The surface covered by the binder combined a short helix bearing histidine and arginine, strands rich in methionine and valine, and the loops around them. It belonged to a DUF4258 domain-containing protein from Actinomycetes, and the binder was a nanobody. Every structure and effect described here was predicted, and none rests on a binding measurement.

Target sequence: MDSEPIVLHSAYRHGVSEESIKHALRNHVDLFDVGDGMTMVIGPDRSGGLIEVGVVERYDDLYVVHAMPARPKFLR

Starting nanobody: QVQLVESGGGVVQTGDSLMLSCTVSGHLSGDITKGWFRQTPRKQREFVAAIFWDDGSTIYGNSVKGRFTVSRDNAKNMVYLRMNSLKPEDTAVYFCAVLELEEDPNGRFRLREYWGQGTQVTVSS

Folding the sequences together gives this model.
């Protein structure tokens, strides 16, 4: 996760900031395949709460297409 | 089905402005992002700009920030790209694109990409 991600508007629907998204990506604790080449990255926001961050890789760029507080199916 | 048709490409001089248009038709039900990509023979497709259909928020690639503006007309199902201060490096085939994201009831995601045929922009030095 060394490149700057491109955060699409769909990722902001649940009020998670770009700063928290990047923090969770850098410090992720789990990964899930959620279909169509999308990975759900589980990691902490800036306050330590867990968020889910949906990412896809296209054309040498990383796109963040989804983010919200982590749902129970991603917590262990 | 979803159809995307670009127009407005052409040959211009360094420093000129040009506006591209894209008509988006068909049924889309998920979270929709509309945008523009470009491609030269030497590189893979490069992200240019995107606009979210409901609130009009925008994002730009670093190479075009401050020079290009993406906009929309939802009543006409149009998305536009105004390109100012054009450089030879902006020479490319420009593609209108739509990204549709849906989550099904089982928590699986579906990500659909729709692409136009492309329109050539050539910037002479």
């Amino acid at each position: 996760m060394d490149s700057e991600p491109i955060v699409l508007h769909s990722a902001y629907r649940h009020g998670v900031s770009e700063e928290s998204i990047k923090h969770a990506l850098r410090n992720h604790v789990d990964l899930f395949d959620v279909g169509d080449g999308m990975t759900m990255v589980i990691g902490p926001d800036r306050s330590g709460g867990l968020i889910e961050v949906g990412v896809v890789e296209r054309y040498d760029d990383l796109y963040v297409v989804h983010a919200m507080p982590a749902r129970p199916k991603f917590l262990r | 089905q979803v159809q995307l048709v670009e127009s407005g490409g052409g040959v211009v001089q360094t420093g000129d402005s040009l506006m591209l248009s894209c008509t988006v038709s068909g049924h889309l039900s998920g979270d929709i992002t509309k945008g523009w990509f470009r491609q030269t023979p030497r590189k893979q497709r490069e992200f240019v700009a995107a606009i979210f259909w409901d609130d009009g928020s925008t994002i730009y690639g670093n190479s075009v920030k401050g020079r290009f503006t993406v906009s929309r007309d939802n009543a006409k199902n149009m998305v536009y790209l105004r390109m100012n201060s054009l450089k030879p490096e902006d020479t490319a085939v420009y593609f209108c694109a739509v990204l549709e994201l849906e989550e099904d009831p089982n928590g699986r995601f579906r990500l659909r990409e729709y692409w136009g045929q492309g329109t050539q922009v050539t910037v002479s030095s």

Residues were numbered sequentially along each chain, without an antibody scheme. The starting nanobody served as the first baseline, the best design so far, on which each candidate was built and against which it was judged.

Candidate 1 combined D31->R in CDR1 with I59->F in CDR2 and ranked far worse. D31 had rested against target S10 and formed a salt bridge with target R13, while I59 only grazed target I6, V7 and L8. The candidate could not be placed reliably on the target. Repulsion between the arginines was a plausible cause, though the bulkier phenylalanine may have contributed.

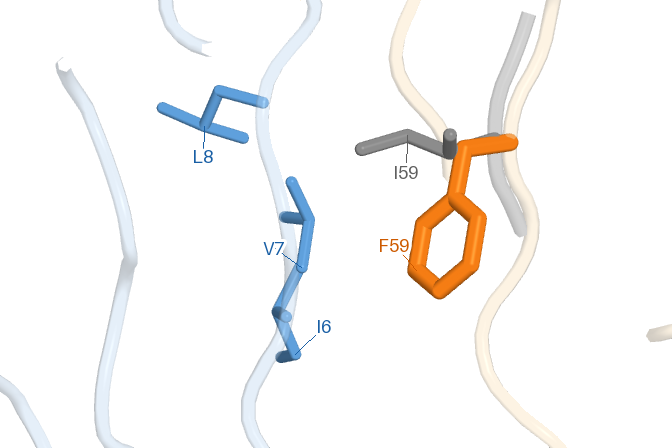
I59->F overlaid on the baseline pose near target I6, V7 and L8, with the old side chain gray, the new one orange and target residues blue. The close-ups each come from a single predicted structure, whose polar contacts are dashed; some don't hold up in repeat predictions, and the text doesn't count them.

F52->I in CDR2 and E113->K in CDR3 were together predicted to diminish binding sharply. F52 had leaned on target H9, and E113 had paired with target R58. No dependable pose emerged, perhaps because an aromatic contact was removed and an attraction became a meeting of like charges.

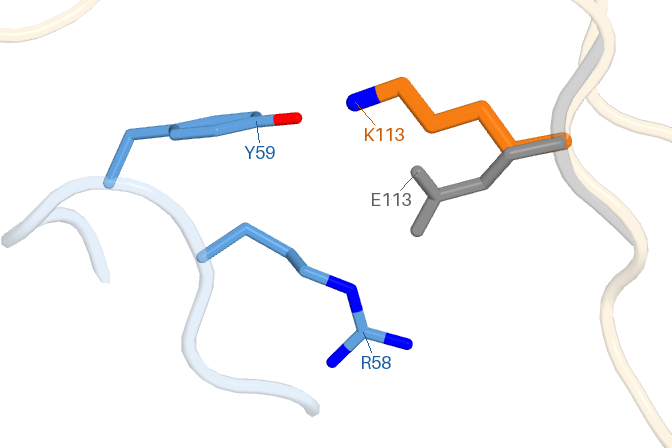
E113->K overlaid on the baseline pose beside target R58 and Y59.

The next candidate, D54->E in CDR2 with E113->R, ranked far worse. D54 had only brushed target H9, and glutamate kept its charge. Although the new pose was uncertain, suspicion therefore fell on the charge reversal opposite target R58.

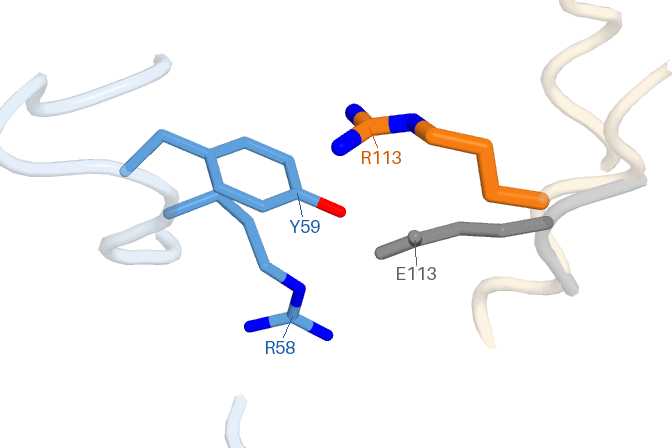
E113->R overlaid on the baseline pose beside target R58 and Y59.

Pairing D55->Q in CDR2 with F109->N in CDR3 was predicted to destabilize the complex severely. D55 had scarcely reached target H9, whereas F109 had nestled among target V34, M38, M40 and H66, with a backbone hydrogen bond to that valine. The new contacts were unresolved, but a small polar amide seemed ill suited to this largely hydrophobic patch.

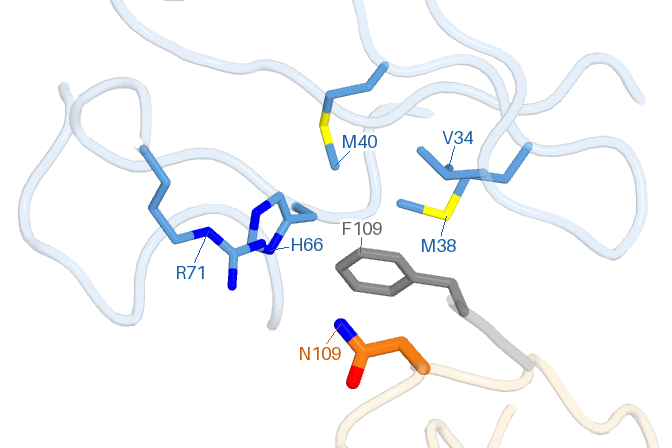
F109->N overlaid on the baseline pose among target V34, M38, M40, H66 and R71.

Candidate 5 carried D55->E and F109->Y and ranked worse. It kept both the acid near target H9 and the aromatic ring, yet had no trustworthy pose. Burying a hydroxyl beside the target methionines may have been costly.

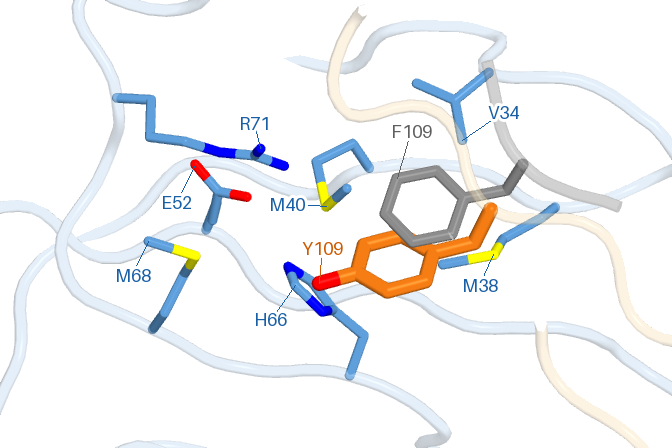
F109->Y overlaid on the baseline pose among target V34, M38, M40, E52, H66, M68 and R71.

Two CDR3 replacements, G107->Y and F109->L, were predicted to boost binding. Glycine had merely skimmed target K73; tyrosine lay against target H14, M68 and R71, and its backbone hydrogen-bonded to that arginine. L109 kept target M38 and H66 but gave up V34 and M40. Binder E103 traded salt bridges with target R71 and K73 for one with R13 and a hydrogen bond to H14. Binder Q44 also gained target Y59, while binder L101 lost target V65. The added aromatic surface may have outweighed the losses, but neither replacement was tested alone. Both entered the baseline.

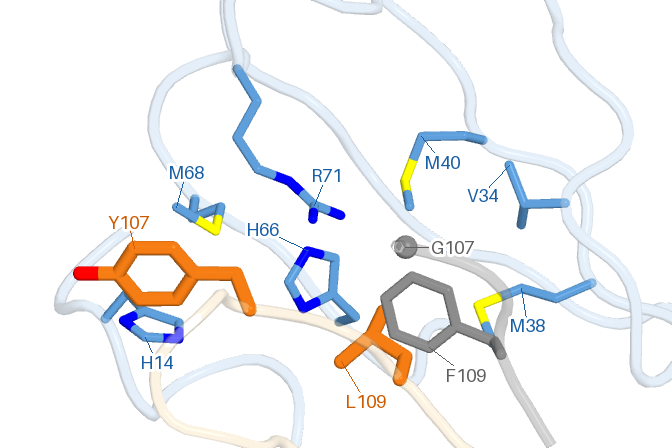
F109->L and G107->Y with target H14, V34, M38, M40, H66, M68 and R71.

On this baseline, F52->R with L111->D in CDR3 was predicted to be very harmful. F52 had contacted target L8 and H9, and L111 had touched target M38 and V56 while its backbone bonded to target D36. No reliable pose remained, suggesting that charges were poorly tolerated at one or both of these mostly nonpolar contacts.

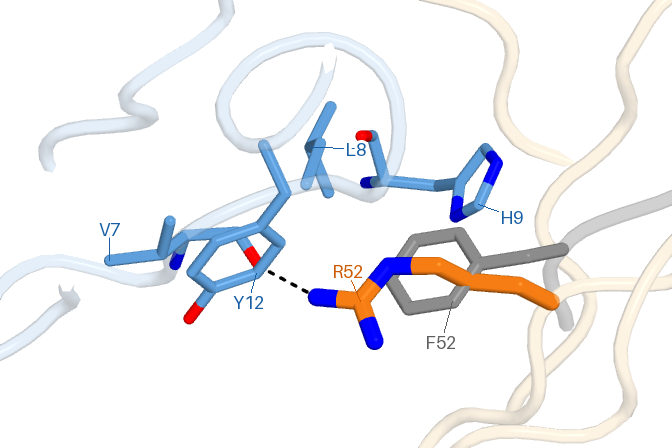
F52->R with target V7, L8, H9 and Y12.

Candidate 8, with E100->D and L109->F in CDR3, ranked far worse. E100 had made no lasting target contact, L109 had sat against target M38 and H66, and the new arrangement was uncertain. Phenylalanine had fitted here in the starting design, so the contacts gave no clear explanation. It may have conflicted with binder Y107, or the shorter acid may have altered the loop.

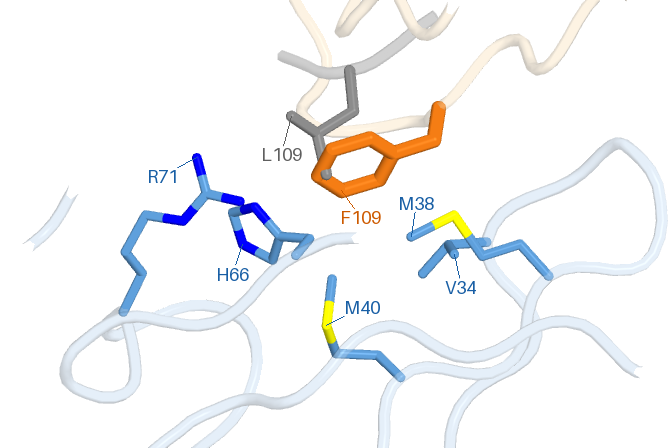
L109->F with target V34, M38, M40, H66 and R71.

Introducing L101->S and Y107->S into CDR3 was predicted to diminish binding greatly. L101 had touched target S10, and Y107 had covered target H14, M68 and R71. The candidate had no well-defined pose, probably because two small polar side chains offered much less packing surface.

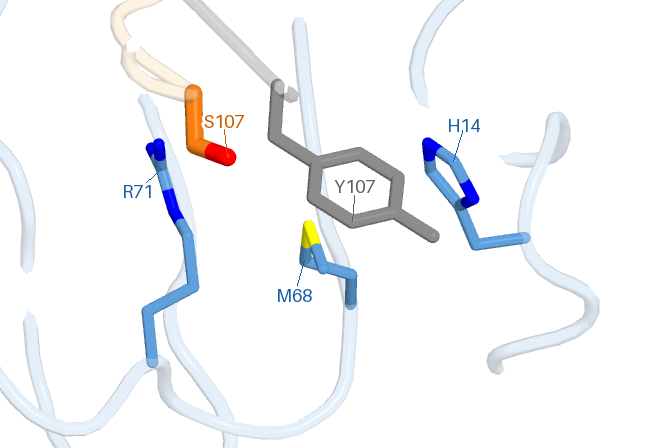
Y107->S overlaid on the baseline pose near target H14, M68 and R71.

With D31->R and L109->Y, candidate 10 ranked far worse. D31 had hydrogen-bonded to target H9 besides engaging S10 and R13, and L109 had supplied a nonpolar contact with target M38 and H66. New contacts could not be assigned; either the reversed charge or the larger, more polar ring could have been responsible.

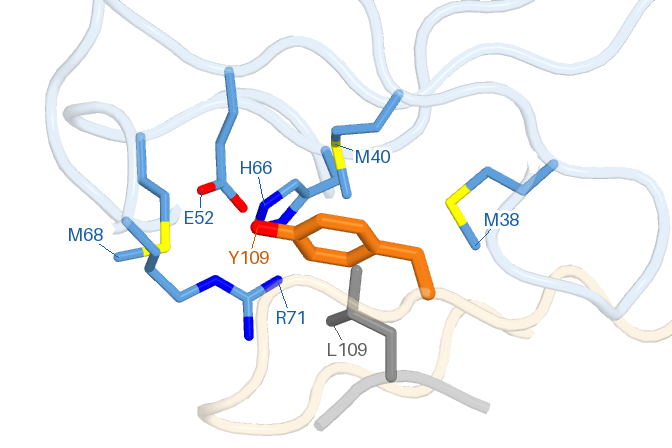
L109->Y overlaid on the baseline pose among target M38, M40, E52, H66, M68 and R71.

The CDR1 pair D31->R and T33->I was predicted to destabilize the complex strongly. T33 had made only glancing contact with target L8. Every candidate containing R31 had now lacked a credible pose, whatever accompanied it, which implicated the lost salt bridge to target R13 without isolating it.

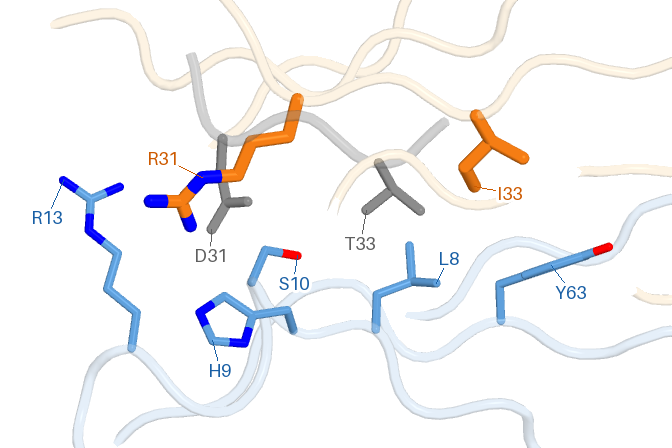
D31->R and T33->I with target L8, H9, S10, R13 and Y63.

Next came D55->G with Y107->R, which ranked far worse. D55 had been marginal at target H9, while Y107 had spanned target H14, M68 and R71. The pose was unsettled, but exchanging that ring for a positive charge beside a target arginine seemed the likelier problem.

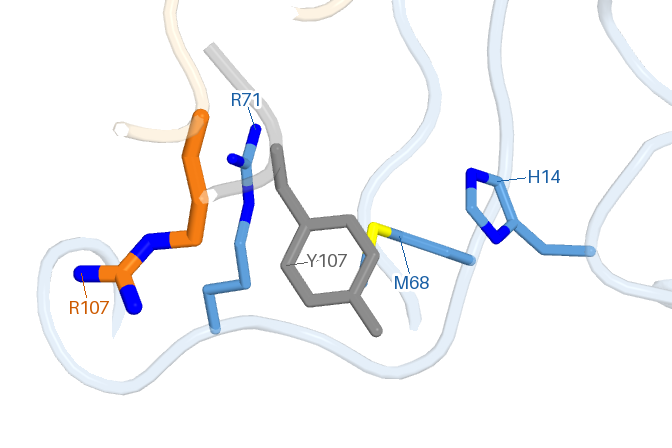
Y107->R with target H14, M68 and R71.

In CDR2, F52->L and D55->K were predicted to be harmful. L52 retained target L8 but lost H9, and K55 found no consistent partner. Binder L101 regained target V65 as binder Q44 lost target Y59. Reduced contact around the target histidine may have accounted for the decline.

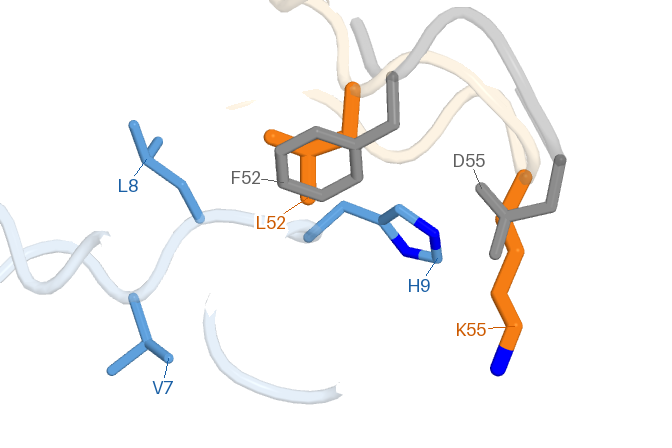
F52->L and D55->K with target V7, L8 and H9.

Candidate 14 joined I59->V to N106->M in CDR3 and ranked worse. Valine still met target I6, as isoleucine had in this baseline, and methionine lost the asparagine's faint touch on target R71. These small differences did not clearly explain the result.

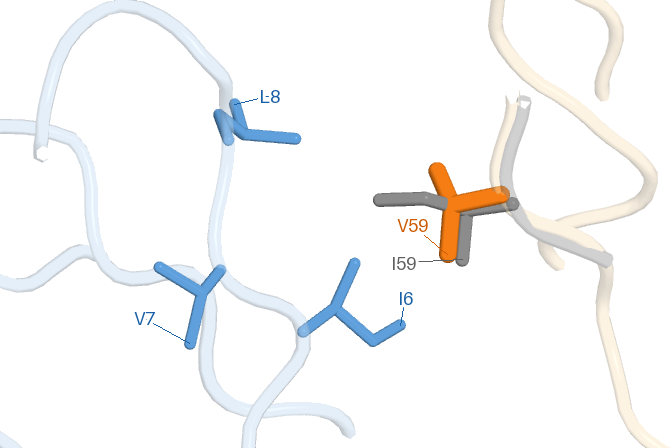
I59->V with target I6, V7 and L8.

F52->Y together with N106->G was predicted to be helpful. The ring shifted from target L8 and H9 to H9 and S10, while G106 had no persistent contact. Binder S57 gained target H9, although binder Y107 lost its packing against target H14 and M68. The contacts were thus mixed; a more polar ring may have suited the helix, or glycine may have eased the CDR3 turn. Both replacements were carried forward.

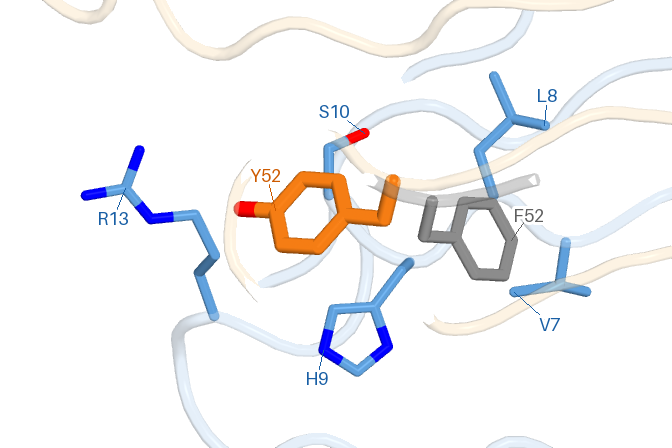
F52->Y with target V7, L8, H9, S10 and R13.

Candidate 16 added S57->G in CDR2 and L111->F, and ranked far better. L111 had engaged only target D36 in this baseline, through packing and a backbone hydrogen bond. F111 instead reached target L8, V56 and V65, a hydrophobic cluster suited to a large ring. G57 relinquished target H9 and binder Y52 lost target S10, but binder D31 picked up both, hydrogen-bonding to the histidine. Better filling of the cluster was a plausible explanation, though the glycine's share could not be separated. Both replacements were kept.

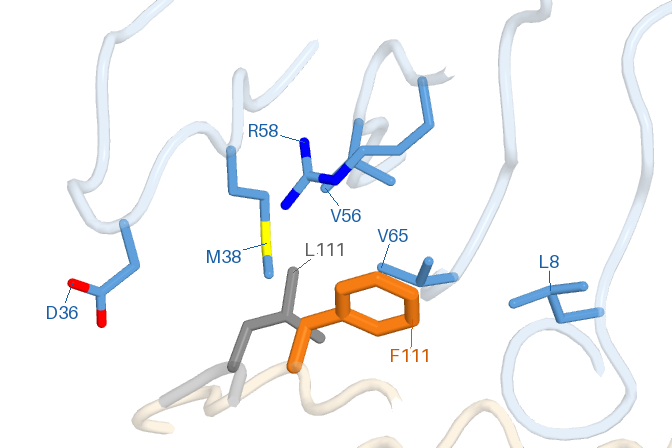
L111->F with target L8, D36, M38, V56, R58 and V65.

That candidate was the best overall, carrying F52->Y, S57->G, N106->G, G107->Y, F109->L and L111->F. It ranked far better than the starting nanobody, and its interface was predicted with confidence.

Final nanobody: QVQLVESGGGVVQTGDSLMLSCTVSGHLSGDITKGWFRQTPRKQREFVAAIYWDDGGTIYGNSVKGRFTVSRDNAKNMVYLRMNSLKPEDTAVYFCAVLELEEDPGYRLRFREYWGQGTQVTVSS

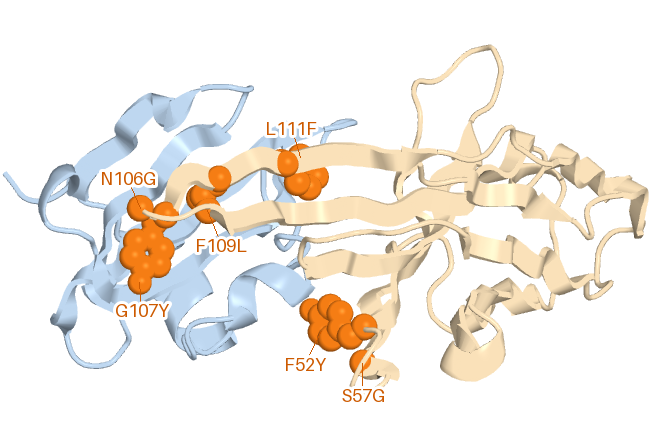
The whole final complex, with the target pale blue, the binder pale orange and side chains that differ from the start as orange spheres.

For this target, the predictions favored hydrophobic CDR3 side chains flanked by acids. In the final model, binder F111 sat on target L8, V56 and V65, binder L109 on target M38 and H66, and binder Y107 once more on target H14, M68 and R71, with binder L99 and L101 extending the packing. Binder D31 and E103 faced target R13, and binder E113 paired with target R58. Target H9 was surrounded by the binder's aromatic Y52 and W53 and acidic D31 and D54, with the tyrosine also hydrogen-bonding to the backbone of target V7. Framework F37, Q44, R45 and W115 gathered around target Y59, while binder F47 and I59 covered target I6.

Since replacements always came in pairs, preferences at single positions remained inferences. The predictions favored an aromatic ring at binder positions 52, 107 and 111 and leucine at 109, and accommodated glycine at 57 and 106. They argued against positive charge at 31, 52, 107 or 113, against small polar or acidic side chains at the CDR3 packing positions, and against tyrosine at 109.